The binder covered a mostly β-strand surface of a type II toxin-antitoxin system HicA family toxin from Leptospira, where exposed phenylalanines lay among polar and positively charged side chains, with a helix along one edge.

The target sequence was: MSSFNTKEMMSSLVRKGFVEQPARDHHFYFFYYKGKKTNIFTKISHGSDYKEYRDRLFSSVKKQLRFKTNEDLKKFSECTFTEEQYIKLLQEEGLIENDENSSLDPSH

The starting minibinder, 87 residues long, was: QNFKFKSLPGVDVSKLSPELLEQLEELRKKIKKKIEKGELSEEKYASKFPDGMIPYFLKIKDKDGNKYSVDLLEDPDGEITITDIKQ

Modelled complex:
């Protein structure tokens, strides 16, 4: 079963353009694209009880970051998946590339 | 009156009955009033992000005595997302 180290993931998120917002023993990570906050974010708990995410926690972060495979999330956490690759993934999924014509709804 | 919560992908909300959701909203409102008065306790119930987002860290109990820790995130437009549930 796949897992990621939480310290590695937190570092990777910041390197890939996520903005960290601490709250208690949790860190929120909000993805910004071209200076605008997207609706993509995740929350990583840290501390002795949360040194590694696996199983349900791993799967939740995978879905929140819009990865389809465990392998890609693992690579993301280990910094073998670049910010440019992440942007391309989101663009291919239609999650940010529509920003070129999106205000909120192009029909209005 | 539209207090329906959204949830982050991967968060299992199946245990949040309508009664628990009502409990959550009542508690969130009480905490928000404290934040507006400058009485925010960042270590117990909520925090305040620079961009106006408010993460909440709430505890509720169902009729059977099961306790749930439920984390919420409110954006400046008033949309609320369930970001985590732990039992």
């Amino acid at each position: 079963m796949s897992s990621f180290n939480t310290k590695e993931m937190m570092s990777s998120l910041v390197r890939k353009g996520f903005v960290e917002q601490p709250a208690r023993d949790h860190h929120f990570y909000f993805f910004y694209y071209k200076g605008k906050k997207t609706n993509i974010f995740t929350k990583i708990s840290h501390g002795s009880d949360y040194k590694e995410y696996r199983d349900r926690l791993f799967s939740s972060v995978k879905k929140q970051l819009r990865f389809k495979t465990n392998e890609d999330l693992k690579k993301f956490s280990e910094c073998t998946f670049t910010e440019e690759q992440y942007i391309k993934l989101l663009q291919e999924e239609g999650l940010i590339e529509n920003d070129e014509n999106s205000s909120l709804d192009p029909s209005h | 009156q539209n207090f329906k919560f959204k949830s982050l992908p991967g968060v299992d909300v199946s245990k949040l009955s309508p009664e628990l959701l009502e409990q959550l909203e009542e508690l969130r409102k009480k905490i928000k009033k404290k934040i507006e008065k400058g009485e925010l306790s960042e270590e117990k119930y909520a925090s305040k992000f620079p961009d106006g987002m408010i993460p909440y860290f709430l505890k509720i109990k169902d009729k059977d005595g099961n306790k749930y820790s439920v984390d919420l995130l409110e954006d400046p437009d008033g949309e609320i997302t369930i970001t985590d549930i732990k039992q």

All structures and binding effects described here were computed, and none was measured.

At the start, binder strand residues F49, M53, P55, L73 and T83 covered the target's F28, F30 and F41. The binder loop from L8 to G10 met the target helix around Q64, while binder aspartates paired with target K37 and K43.

Trial 1, L8R/F49H, was predicted to be strongly deleterious. Binder L8 had rested against target F41 and Q64, and F49, on strand 2, against target Q21, A23, F28 and F30. Both swaps put polar groups at hydrophobic contacts, a plausible cost, but the variant could not be placed reliably. The start remained the running best.

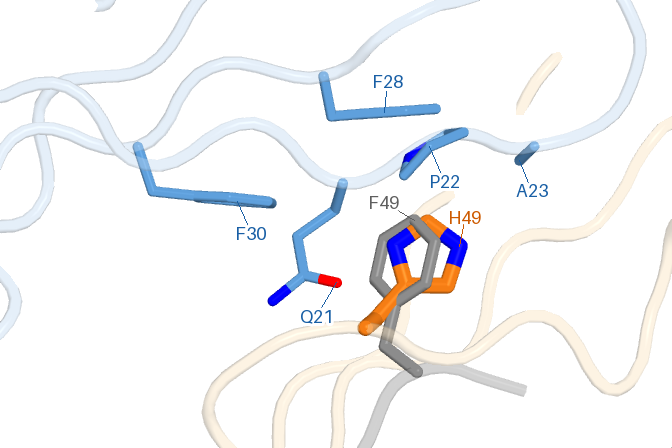
F49H is overlaid on the earlier pose, with the old side chain gray, the new one orange, and target Q21, A23, F28 and F30 blue. These views use one predicted model apiece and draw its polar contacts as dashes; some don't hold up in repeat predictions, and the text doesn't count them.

In trial 2, P55V/F57Y was expected to enhance affinity greatly. On strand 3, V55 kept proline's contact with target F28, while Y57 lay against target R24 alone, giving up A23 and H26. Binder T83 gained target F28, and binder D71 lost its salt bridge to target K43. Valine may have suited the strand better, and tyrosine the exposed arginine, though their effects were not separated. This became the running best.

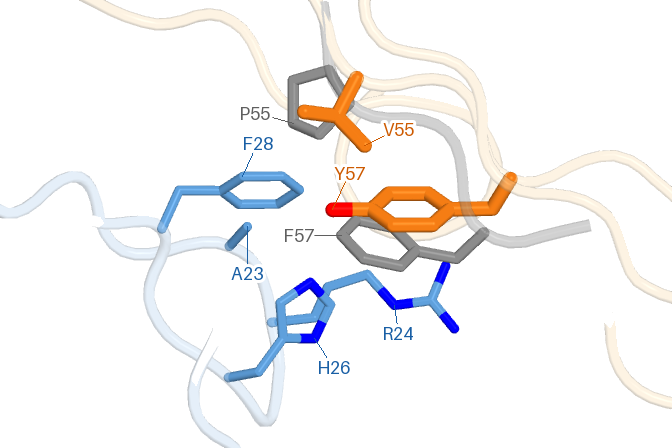
P55V and F57Y are shown with target A23, R24, H26 and F28.

Trial 3 introduced L8M/D84M, which was predicted to be deleterious. M8 preserved the loop's contacts with target F41 and Q64, but M84, on strand 5, no longer engaged target K43. Losing that charge pair was a likely cost, even though binder D71 and D51 formed salt bridges to target K43 and K37, respectively.

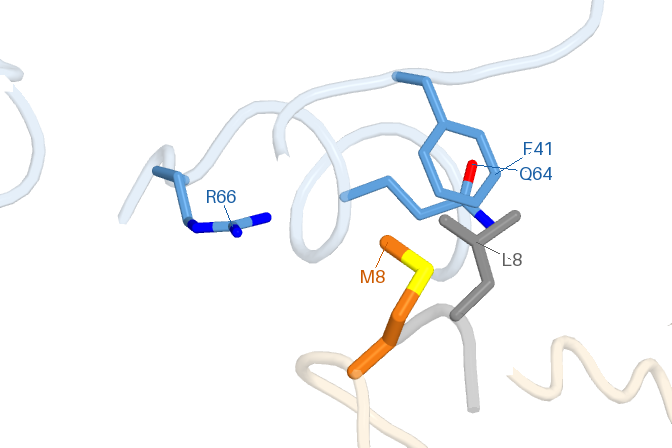
L8M appears beside target F41, Q64 and R66.

A large reduction in affinity was expected for I54V/Y57V in trial 4. Position 54 made no lasting target contact with either side chain, whereas V57 hardly reached target R24. The short valine probably could not replace a ring lying along the arginine, although I54V might also have disturbed the binder's own packing.

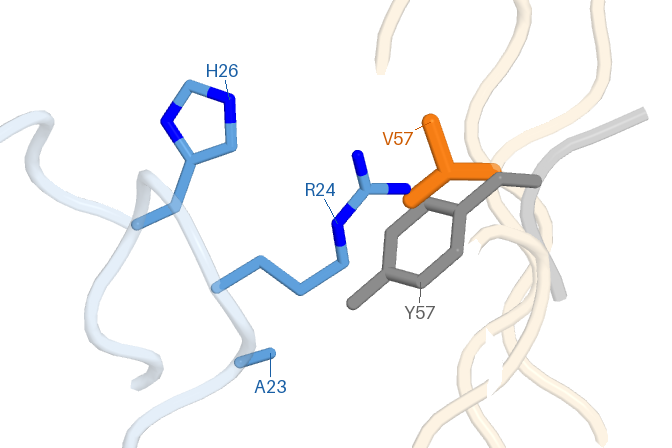
Y57V is shown near target A23, R24 and H26.

Trial 5, L8M/M53P, was predicted to be highly deleterious. M8 added a contact with target T42, while P53 kept target F30 but lost K37. Proline lacks a backbone NH and may have distorted strand 3. The smaller loss when L8M appeared in trial 3 also cast suspicion on the proline.

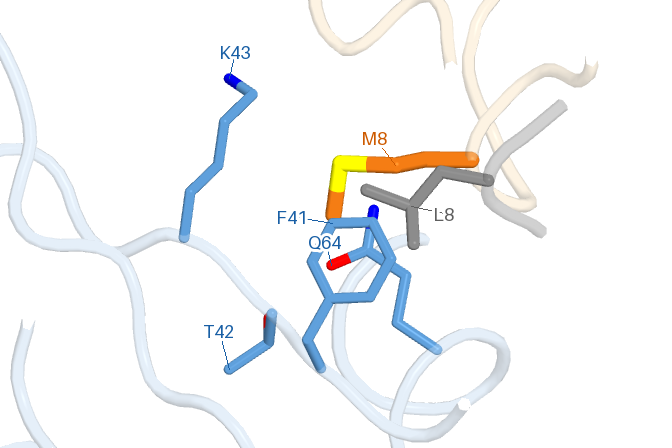
L8M is drawn with target F41, T42, K43 and Q64.

For trial 6, E43S/T83A was expected to reduce affinity. Binder loop position 43 only grazed target R24 before and after. On strand 5, T83 had touched both target F28 and F41, but alanine reached only F28, suggesting that it was too small to cover both rings.

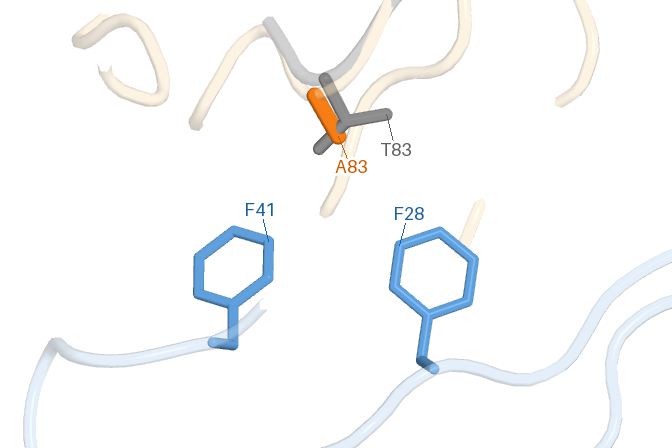
T83A is shown with target F28 and F41.

F49H/D84E, in trial 7, was predicted to be strongly deleterious. H49 hydrogen-bonded to target Q21 but gave up target A23, F28 and F30. Because E84 retained the salt bridge to target K43, the lost hydrophobic packing seemed the likelier cause.

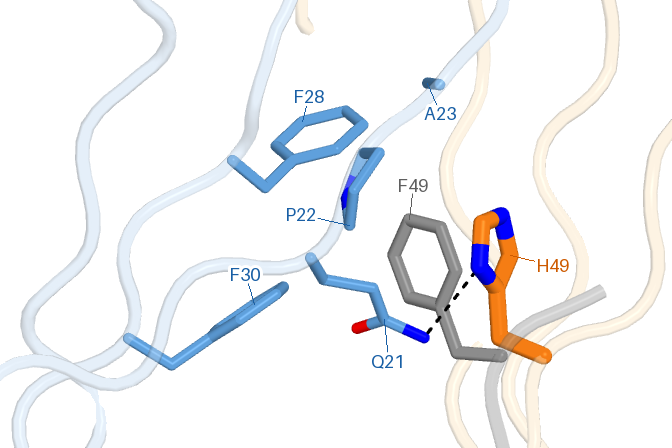
F49H appears among target Q21, A23, F28 and F30.

Trial 8 brought K44W/F49Q and was expected to reduce affinity sharply. The backbone of binder loop residue K44 had hydrogen-bonded to target R24, and glutamine removed the ring that covered target F28 and F30. No dependable binding arrangement emerged, so the new contacts were unknown.

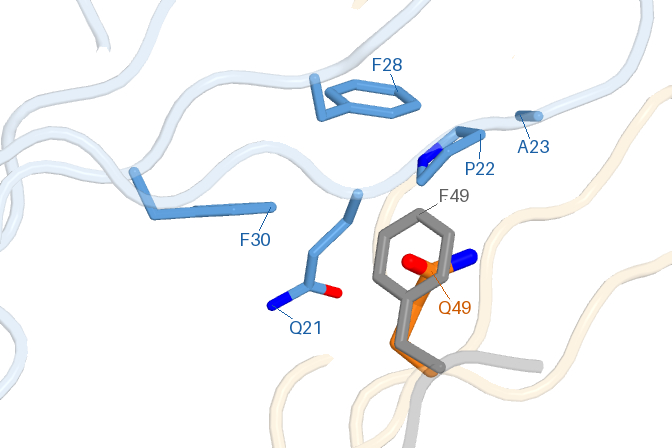
F49Q is drawn with target Q21, A23, F28 and F30.

In trial 9, G10Q/T83N was predicted to be severely deleterious. Binder G10 had skirted target S60 and K63, and T83 had met target F28 and F41. Glutamine may have restricted the loop, and asparagine may have been too polar for the rings, but the variant's placement was too uncertain to tell.

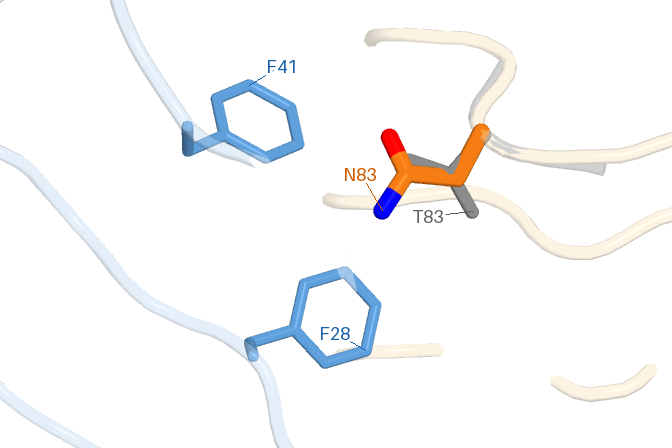
T83N is overlaid on the earlier pose beside target F28 and F41.

Reduced affinity was expected from P9K/M53Y in trial 10. K9 kept proline's contacts with target K63 and Q64, including the backbone hydrogen bond, but brought a positive charge close to target R66. Y53 still touched target F30 and K37. Repulsion or a looser loop could have explained the loss, though the bulkier tyrosine may have contributed.

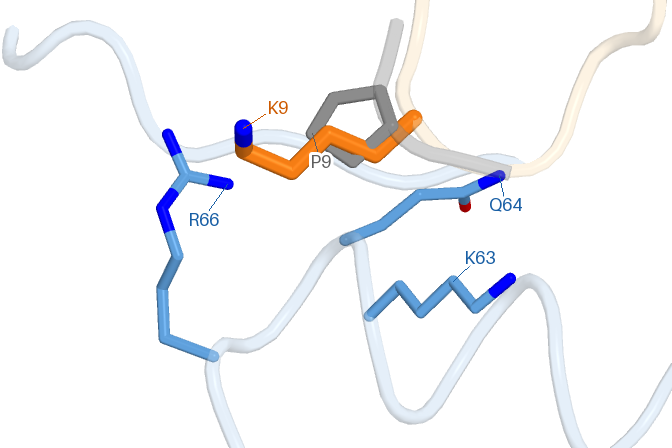
P9K is shown near target K63, Q64 and R66.

Trial 11, E43T/Y57F, was predicted to be deleterious. Binder T43 lost a marginal contact with target R24, while the restored F57 lay against target A23 and R24. The contacts gave no clear explanation. Either tyrosine's hydroxyl or glutamate's negative charge near the arginine might have been useful.

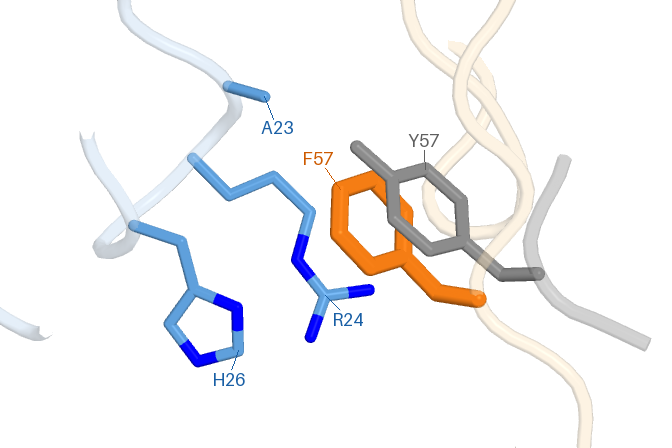
Y57F appears with target A23, R24 and H26.

With P9H/M53I, trial 12 was expected to reduce affinity. H9 gained a hydrogen bond to target K63 and kept the backbone bond to target Q64, but stopped packing against that glutamine. I53 retained target F30 and K37. The new polar contact perhaps failed to compensate for proline's fit and rigidity.

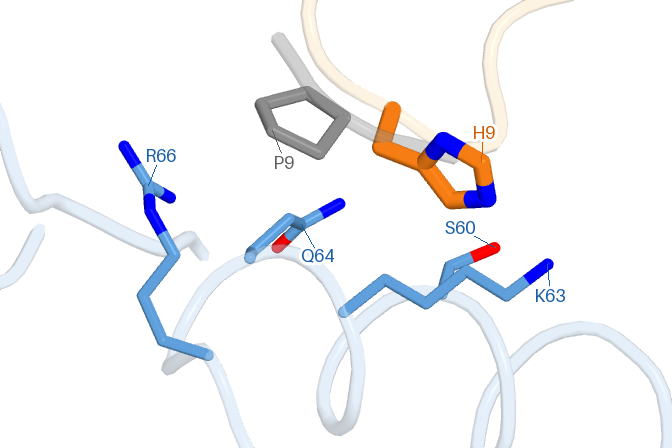
P9H is drawn beside target S60, K63, Q64 and R66.

Trial 13 made the swaps G10N/M53D, predicted to be strongly deleterious. N10 hydrogen-bonded to target Q64, and D53 formed a salt bridge with target K37 but left F30. The binder shifted, and its P9 lost both the contact with target K63 and the backbone bond to target Q64. The added polar interactions apparently came at the expense of the original fit.

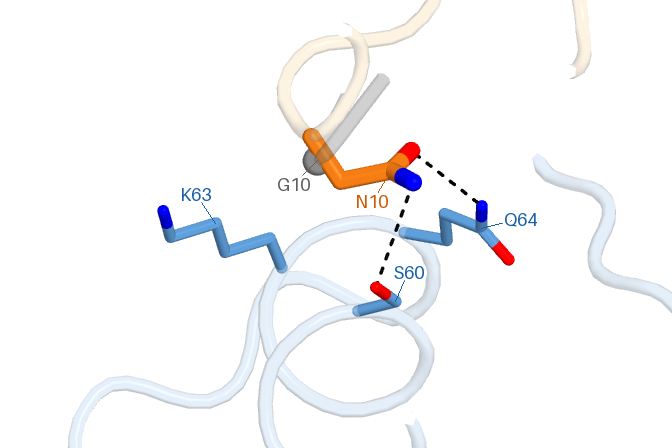
G10N is shown with target S60, K63 and Q64.

In trial 14, P9T/F49Y was expected to reduce affinity greatly. T9 lost packing against target Q64. Y49 hydrogen-bonded to the backbone of target P22 and stayed against Q21, but left target A23, F28 and F30. Even an added hydroxyl may have been enough to draw the ring away from that hydrophobic patch.

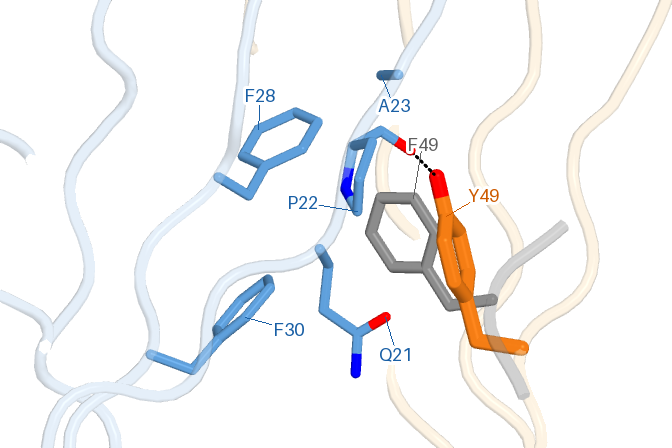
F49Y appears among target Q21, P22, A23, F28 and F30.

The prediction for L8F/L73S, trial 15, was strongly deleterious. Binder L73, on strand 4, had spanned target F30 and F41, which a small polar serine was unlikely to do. Phenylalanine might also have crowded the loop against target F41 and Q64. Without a trustworthy modelled complex, both ideas remained tentative.

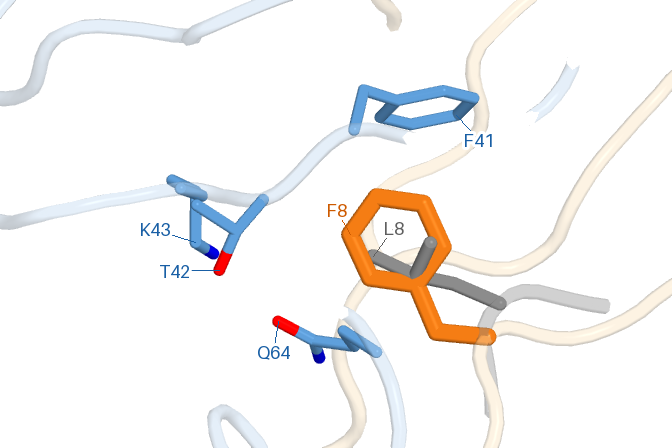
L8F is drawn with target F41, T42, K43 and Q64.

Trial 16, S47T/T83V, was predicted to be beneficial. On strand 2, S47 had only brushed target A23 and R24, whereas threonine settled against A23. V83 kept target F28 and F41, replacing a hydroxyl with a methyl at similar size. Either swap could have improved nonpolar packing, and both were carried into the new running best.

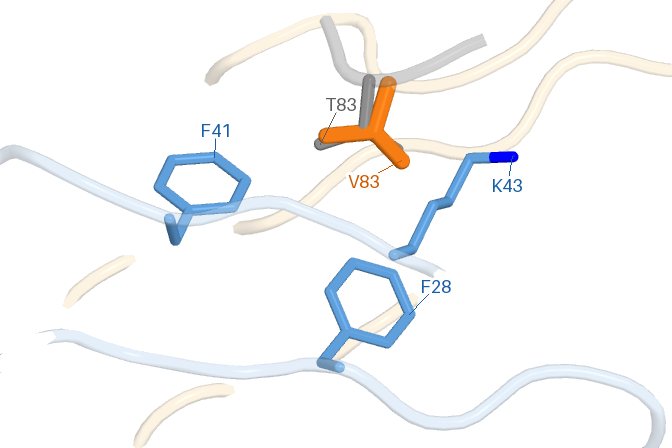
T83V is shown beside target F28, F41 and K43.

P50S/Y57V was expected to reduce affinity steeply in trial 17. Binder loop position 50 lost its faint contact with target Q21, and V57 lost target R24. Binder V55 gained target A23 and binder D51 paired with target K37, evidently without compensating. As in trial 4, removing the ring at 57 was a likely cost.

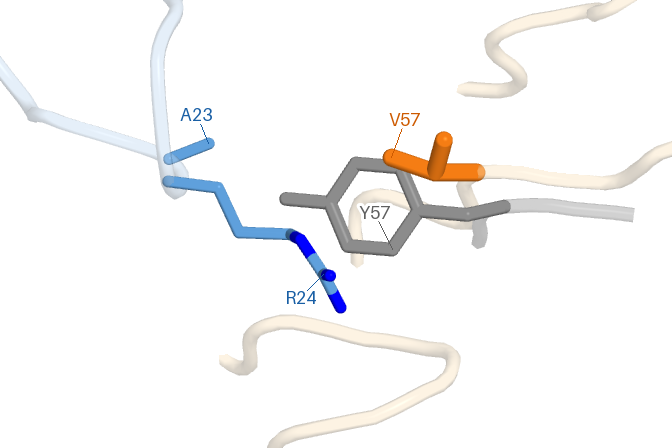
Y57V appears near target A23 and R24.

In trial 18, P9T/P50G was predicted to be deleterious. T9 kept its backbone bond to target Q64 but lost the packing there, and binder G10 lost its backbone bond to target S60. G50 made no persistent target contact. Replacing both prolines may have left the loops too flexible.

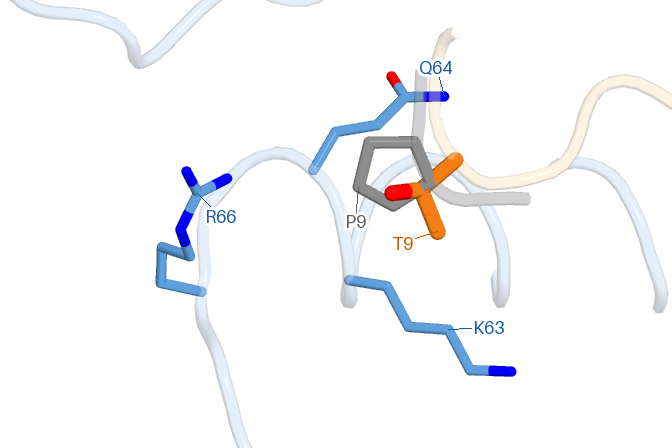
P9T is drawn with target K63, Q64 and R66.

The best design overall came from trial 16, carried S47T/P55V/F57Y/T83V, and was predicted to bind far better than the start, with a confidently modelled interface.

Its sequence was: QNFKFKSLPGVDVSKLSPELLEQLEELRKKIKKKIEKGELSEEKYATKFPDGMIVYYLKIKDKDGNKYSVDLLEDPDGEITIVDIKQ

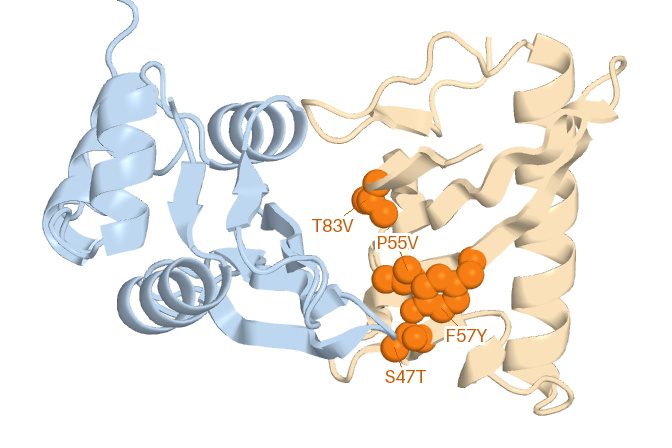
The final complex is shown with the target pale blue, the binder pale orange, and the S47T/P55V/F57Y/T83V side chains as orange spheres.

Since swaps always came in pairs, preferences at single positions remained inferences. The predictions favored nonpolar cover for target F28, F30 and F41: phenylalanine at binder position 49, methionine at 53, leucines at 8 and 73, and valines at 55 and 83. Around that patch, they favored binder Y57 against target R24, T47 against target A23, an acid at 84 for target K43, and P9 and G10 against the target helix.

They disfavored polar replacements over the phenylalanines, even when a new hydrogen bond or salt bridge formed. Also best avoided, by these predictions, were a small side chain at binder position 57, alanine at 83, proline within strand 3, and a positive charge beside target R66.